# Side-chain replacements in a minibinder against L-rhamnose mutarotase

The target was L-rhamnose mutarotase from Bacteroidota.

Target sequence: MHKVAFRMQLKPGMKEEYERRHAAIWPELVQLLKENGIADYTIFLDEETDTLFAVQCLTGKSSQELGKTDVVQRWWKYMADIMETNTDFSPVSTPLTKVFHLD

Starting binder sequence: SLSRRERRRLERQLRRLKRQLRRVFREYLRVKAEYEARIEALGGEESEEGQRAAAEYEAIFAPFDVELTRIGARIRAIRRALRADDLARAAQQ

Co-folded model of the target and the binder:
């Protein structure tokens, strides 16, 4: 088990819509994440820049590596109108380097 | 740093812009739902009828994208100015 983090970009002013959509997150997506060893998935927003910071605990693939699944592709397409995305609708994302951990 | 009057004006503008953004986005979501229902009824995005509907809706969506982008950029700019003023005031204490 290890932690990974990445940042993504929310479109300006879309905080409340982002929250609303995740409050109604698809049960199928939640199940997929759990089955692939993704836990403790937390997303923070820097409201000054609309930058999202995601942190996950992994025993397997990260959520970014599940992009070939139908569920993830549908979720990406659903979320694409409020995020900056690549041409395949995946969110533009940048991995972050872990520099410290304290239990 | 901002005068008290300038700051209050920006705060009022920010509230107005947020309300405007919500109204425009709600209408966009309504149109998007109509589009998605029509595409489904026509056999999906890959069907000939679906592709024609998608092209028709492209013109309908374009002004929403322009307006939402414009409003959002102004919101971000005002937030930046207010946060810079907050930092300047804190540094003076």
């Amino acid at each position: 088990m290890h932690k990974v983090a990445f940042r993504m970009q929310l479109k300006p002013g879309m905080k409340e819509e982002y929250e609303r959509r995740h409050a109604a997150i698809w049960p199928e997506l939640v199940q997929l994440l759990k089955e692939n060893g993704i836990a403790d998935y937390t997303i923070f927003l820097d409201e000054e820049t609309d930058t999202l910071f995601a942190v996950q605990c992994l025993t397997g693939k990260s959520s970014q590596e599940l992009g070939k699944t139908d569920v993830v592709q549908r979720w990406w397409k659903y979320m694409a109108d409020i995020m900056e995305t690549n041409t395949d609708f995946s969110p533009v994302s940048t991995p972050l380097t872990k520099v410290f951990h304290l239990d | 740093s901002l005068s008290r009057r300038e700051r209050r004006r920006l705060e009022r503008q920010l509230r107005r812009l947020k309300r405007q953004l919500r109204r425009v986005f709600r209408e966009y979501l309504r149109v998007k739902a109509e589009y998605e229902a029509r595409i489904e009824a026509l056999g999906g995005e890959e069907s000939e009828e679906g592709q024609r509907a998608a092209a028709e809706y492209e013109a309908i969506f374009a002004p929403f994208d322009v307006e939402l982008t414009r409003i959002g950029a102004r919101i971000r700019a005002i937030r930046r100015a207010l946060r810079a003023d907050d930092l300047a005031r804190a540094a003076q204490q």

Every structure and binding outcome described here was predicted by computation, and none was measured.

## The surface around target P12 and M14

F25Y, in the binder's first helix, was predicted to bind worse than the starting design and was not kept. F25 lay against target M14, E17 and I82, whereas the tyrosine could not be placed reliably. Its hydroxyl may have been a poor match for this partly nonpolar patch.

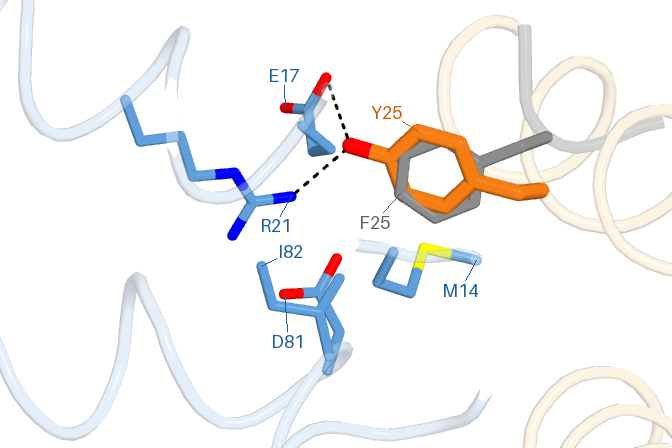
F25Y, with the old side chain in gray, the new one in orange and target M14, E17, R21, D81 and I82 in blue. Throughout, dashed lines are the polar contacts of just the one model drawn; the text counts only contacts that most of the models share.

A73L, in the second helix, was expected to enhance affinity greatly and gave the best design so far. Alanine had made no consistent contact, but leucine reached target P12, probably covering its nonpolar ring. Binder R76 also gained contacts with target E48 and T49, including a hydrogen bond to the latter's backbone, while binder R79 lost a salt bridge to target D50.

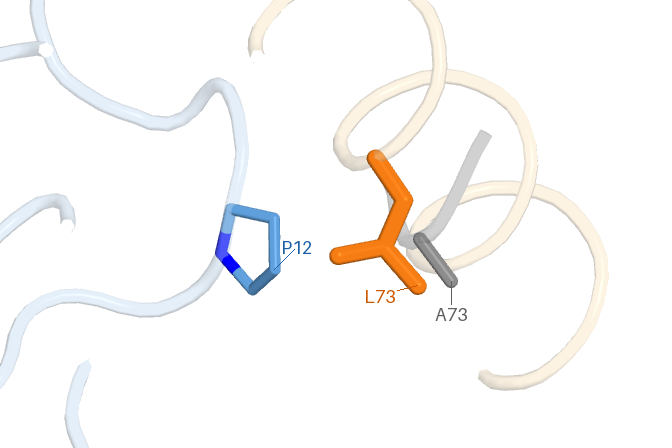
A73L beside target P12.

L21F, in the first helix, left predicted binding about the same as for the A73L design and was not adopted. Both side chains rested on target G13 and M14, suggesting that leucine already supplied enough hydrophobic surface. A salt bridge between binder R79 and target E16 disappeared without evident cost.

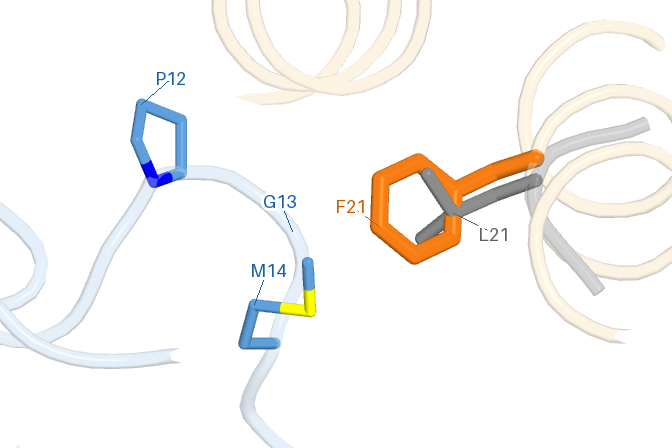
L21F with target P12, G13 and M14.

T69M, in the second helix, was expected to have little effect on affinity, and threonine stayed. Methionine packed against target P12, which threonine had only grazed. This gain may have been offset, since binder L21 lost contact with target M14 and binder R22 approached the like-charged target R20.

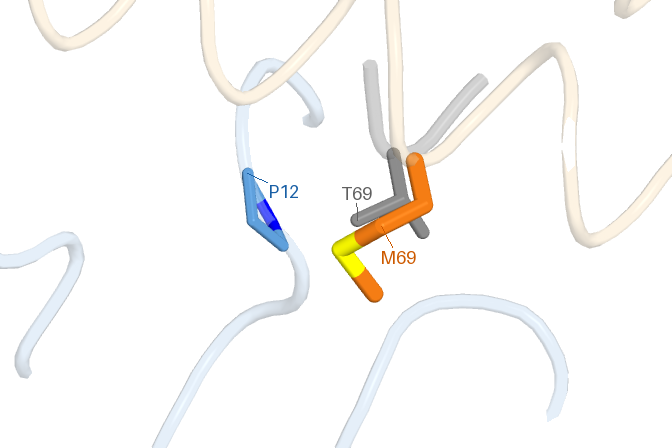
T69M beside target P12.

## The acidic stretch at target E47–D50 and its neighbors

R83W, late in the second helix, was predicted to bind worse and was set aside. Tryptophan still lay against target E48 but exchanged arginine's salt bridge for a hydrogen bond. Target E16 also switched partners from binder R79 to R22. A bulky neutral ring probably suited this acidic loop less well than arginine did.

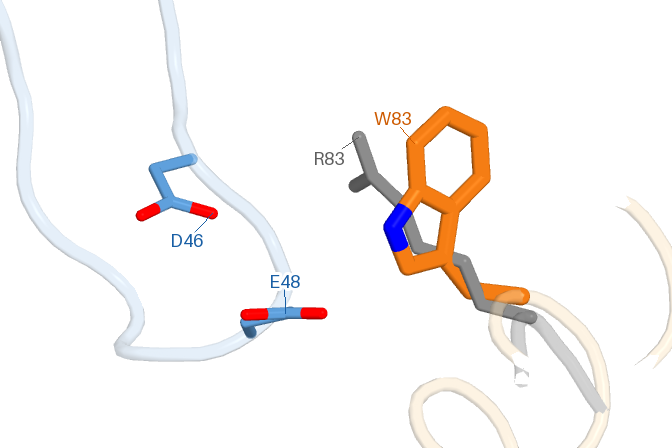
R83W with target D46 and E48.

The double replacement L73M/R76K was expected to reduce affinity sharply and was discarded. Methionine did not maintain leucine's contact with target P12. Lysine still touched that proline but lacked arginine's packing against target E48 and T49, its backbone hydrogen bond to T49 and its salt bridge to D50. The binder also shifted on the target, and the effects of the two replacements could not be separated.

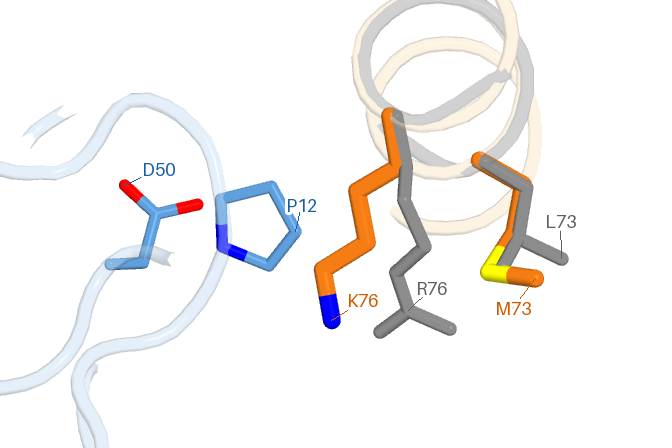
L73M/R76K near target P12 and D50, with the old binder superimposed on the new pose.

With R79Y/R83N, predicted binding was essentially unchanged, so both arginines remained. Their salt bridges to target E16, E47 and E48 gave way to hydrogen bonding and packing, by tyrosine with target E47 and by asparagine with target E48. Neutral polar contacts may have sufficed, or a gain at one position may have masked a loss at the other.

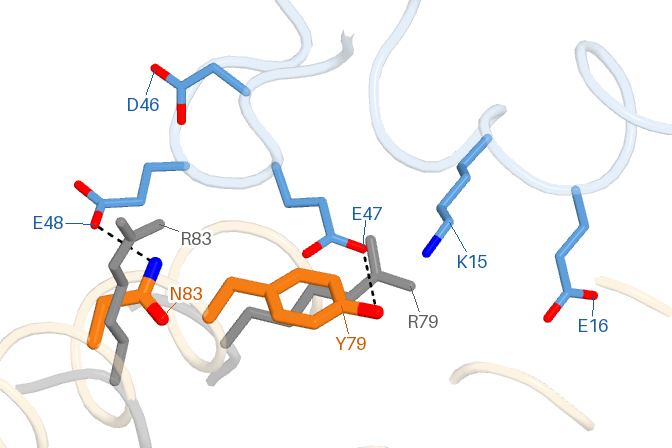
R79Y/R83N with target K15, E16, D46, E47 and E48.

The L21S/R83V variant was predicted to bind far worse and was dropped. Serine only brushed target G13, where leucine had covered both G13 and M14. Valine scarcely reached target E48 and could not form a salt bridge. Shortening side chains at two separate patches probably removed too much contact, although the share of each was unresolved.

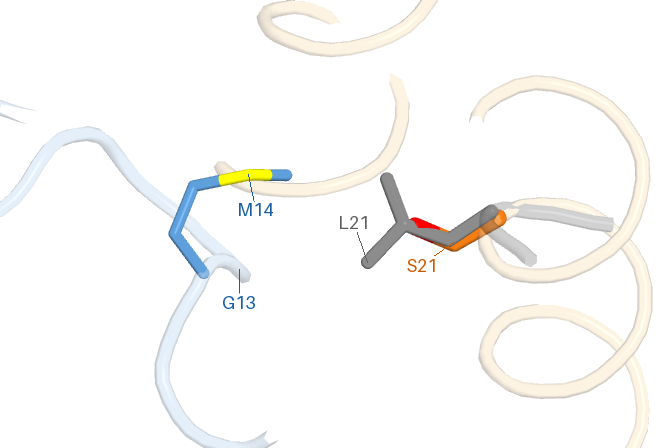
L21S with target G13 and M14.

A large reduction in affinity was expected for R76D, which was not retained. Aspartate kept contact with target P12 and hydrogen-bonded to the backbone of target G13, but lost arginine's contacts with target E48 and T49. It also placed a negative charge beside target D50, probably turning attraction into repulsion. Elsewhere, binder E45 lost its salt bridge to target K77.

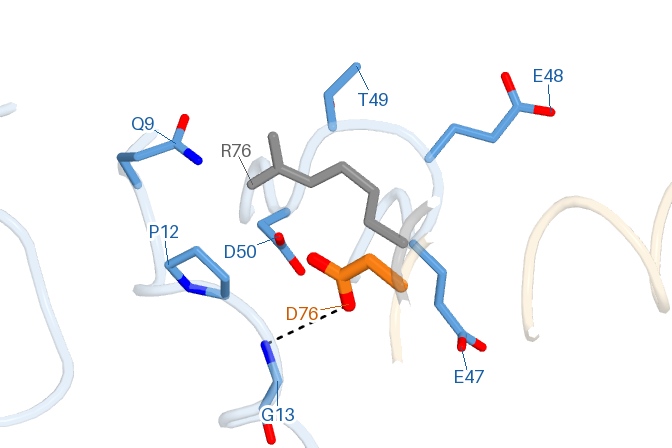
R76D among target Q9, P12, G13 and E47–D50.

L21A/R79Q was predicted to bind much worse, leaving A73L as the only retained replacement. Alanine lost leucine's hold on target G13 and M14, and glutamine made only glancing contact with target E47 in place of arginine's salt bridges. Binder R76 also lost its packing against target P12 and its hydrogen bond to target T49. The resemblance to L21S/R83V suggested a need for bulk at binder position 21, though neither variant isolated it.

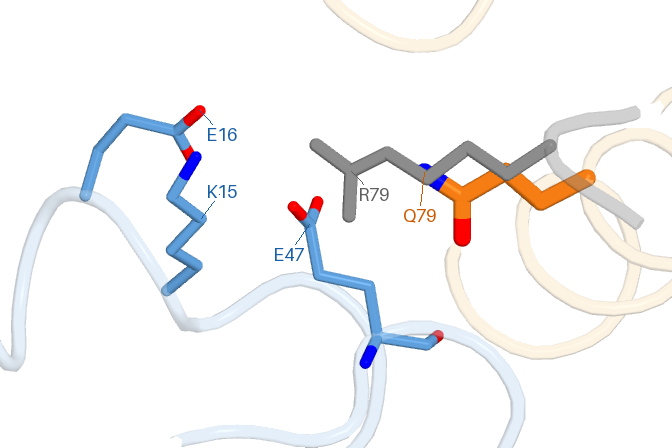
R79Q with target K15, E16 and E47.

R79I was expected to enhance affinity and joined A73L in the best design so far. Isoleucine gave up the salt bridges to target E16 and E47 and instead packed against E47. Other binder arginines took over, R22 pairing with target E16 and R83 with target D46 and E47. The benefit may therefore have come from adding nonpolar contact while the acidic groups still had partners.

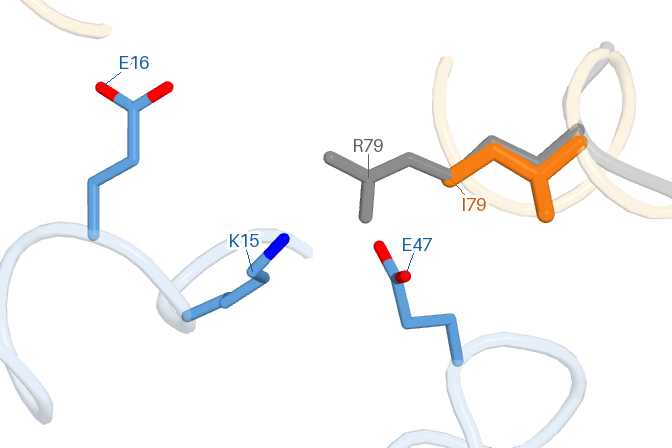
R79I with target K15, E16 and E47.

## The target surface from P12 to R21 and the E48 loop

F25Y, now made in the A73L/R79I design, was predicted to bind far worse and was rejected. Tyrosine kept contact with target M14 and E17 and hydrogen-bonded to target R21 and D81, but no longer touched target I82. Binder Y28 lost its hydrogen bond and packing with target D81, and binder L21 parted from target M14. The hydroxyl appeared to gain its partners at the expense of existing contacts.

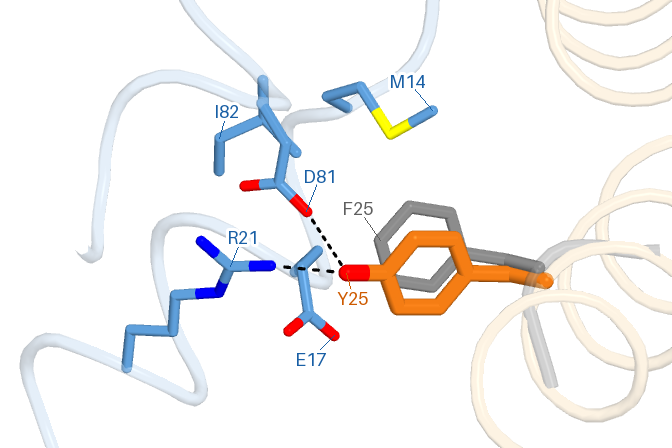
F25Y with target M14, E17, R21, D81 and I82.

F25K was expected to reduce affinity greatly, so phenylalanine stayed. Lysine formed a salt bridge with target E16 and abandoned the patch formed by target M14, E17 and I82. Binder L68 gained contact with target M14 as L21 lost it. The new ion pair apparently could not make up for the packing of the aromatic ring.

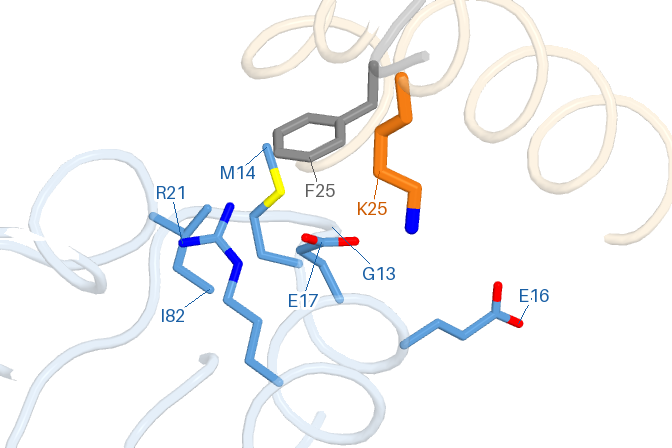
F25K with target G13, M14, E16, E17, R21 and I82.

R80K, in the second helix, made no appreciable difference to predicted affinity and was not carried forward. Lysine preserved the packing against target E48 but not arginine's hydrogen bond to its backbone. Either that bond contributed little, or a new salt bridge between binder D65 and target K11 compensated.

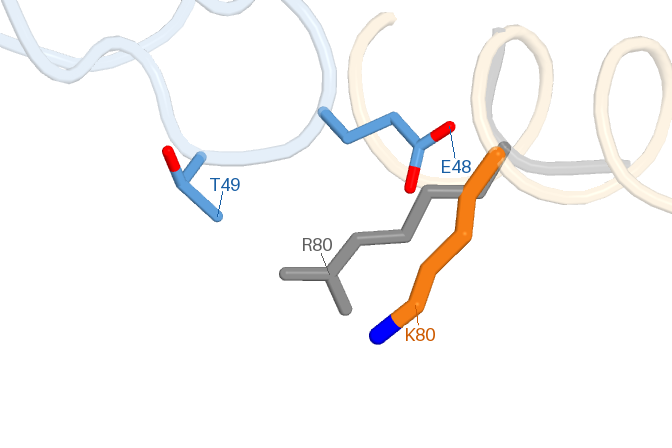
R80K with target E48 and T49.

Much worse binding was predicted for L21Y, and leucine was kept. Tyrosine still covered target G13 and M14 and added a hydrogen bond to the backbone of target P12, while binder R83 lost its salt bridge to target D46. These contacts did not readily explain so large an effect. Because phenylalanine had been tolerated in an earlier background, the cost of burying a hydroxyl was one possibility.

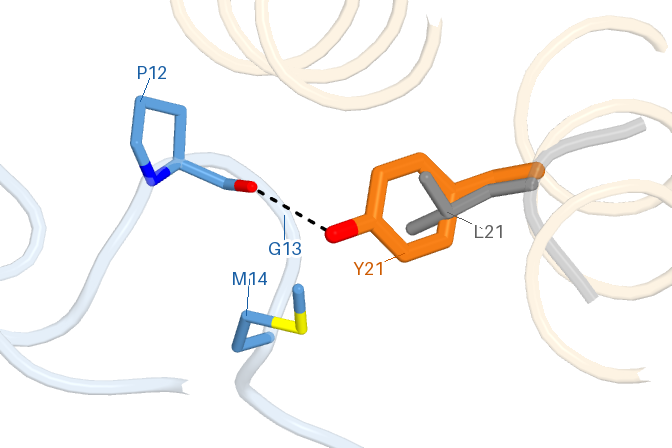
L21Y with target P12, G13 and M14.

R22W/L87R was predicted to bind better, and both replacements were kept. In the first helix, tryptophan traded a salt bridge with target E16 for packing against target R20, and binder K18 paired with E16 despite nearing target K15. At the end of the second helix, R87 formed a salt bridge with target E48, where leucine had made no lasting contact. Binder D65 also paired with target K11, while binder R83 lost its bridge to target D46. Aromatic packing against an arginine and added charge near the acidic loop were both plausible contributors, but neither was tested alone.

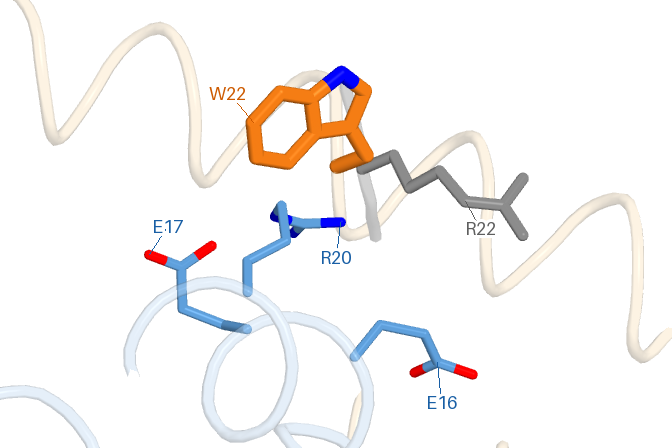
R22W with target E16, E17 and R20.

## The interface as a whole

The best design overall carried R22W/A73L/R79I/L87R. It was predicted to bind far better than the starting design, and its interface was modelled with confidence.

Final binder sequence: SLSRRERRRLERQLRRLKRQLWRVFREYLRVKAEYEARIEALGGEESEEGQRAAAEYEAIFAPFDVELTRIGLRIRAIIRALRADDRARAAQQ

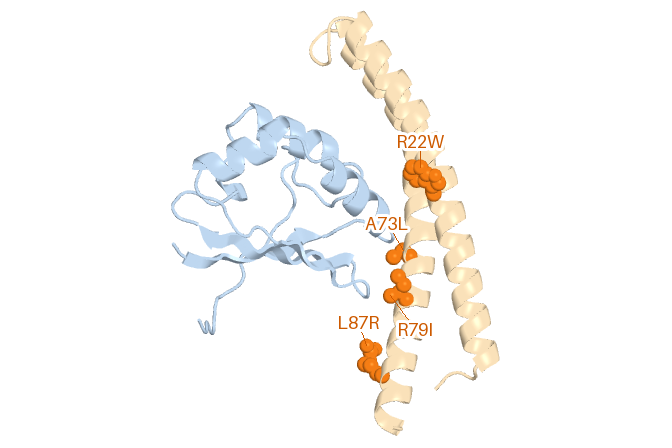
The final complex, with the target in pale blue, the binder in pale orange and side chains that differ from the start as orange spheres.

The predictions favored a hydrophobic center made of binder L21 against target G13 and M14, binder F25 against target M14, E17 and I82, and binder L73 against target P12. Beside it, they favored arginine at binder position 76, which spanned target P12, the T49 backbone and D50.

Along the acidic loop, the preferred arrangement placed binder I79 against target E47, with basic binder residues at positions 80, 83 and 87 near target E48. Arginine and lysine served about equally at position 80, and binder W22 and R87 were supported only as a pair. Binder Y28 and K32 contacted target D81 but were never varied.

The predictions disfavored tyrosine at binder position 21 or 25, lysine at 25, aspartate at 76 and tryptophan at 83. They also disfavored L73M/R76K and the paired replacements that shortened L21. New hydrogen bonds or salt bridges did not improve predicted binding when they came from replacing the nonpolar side chains at the center.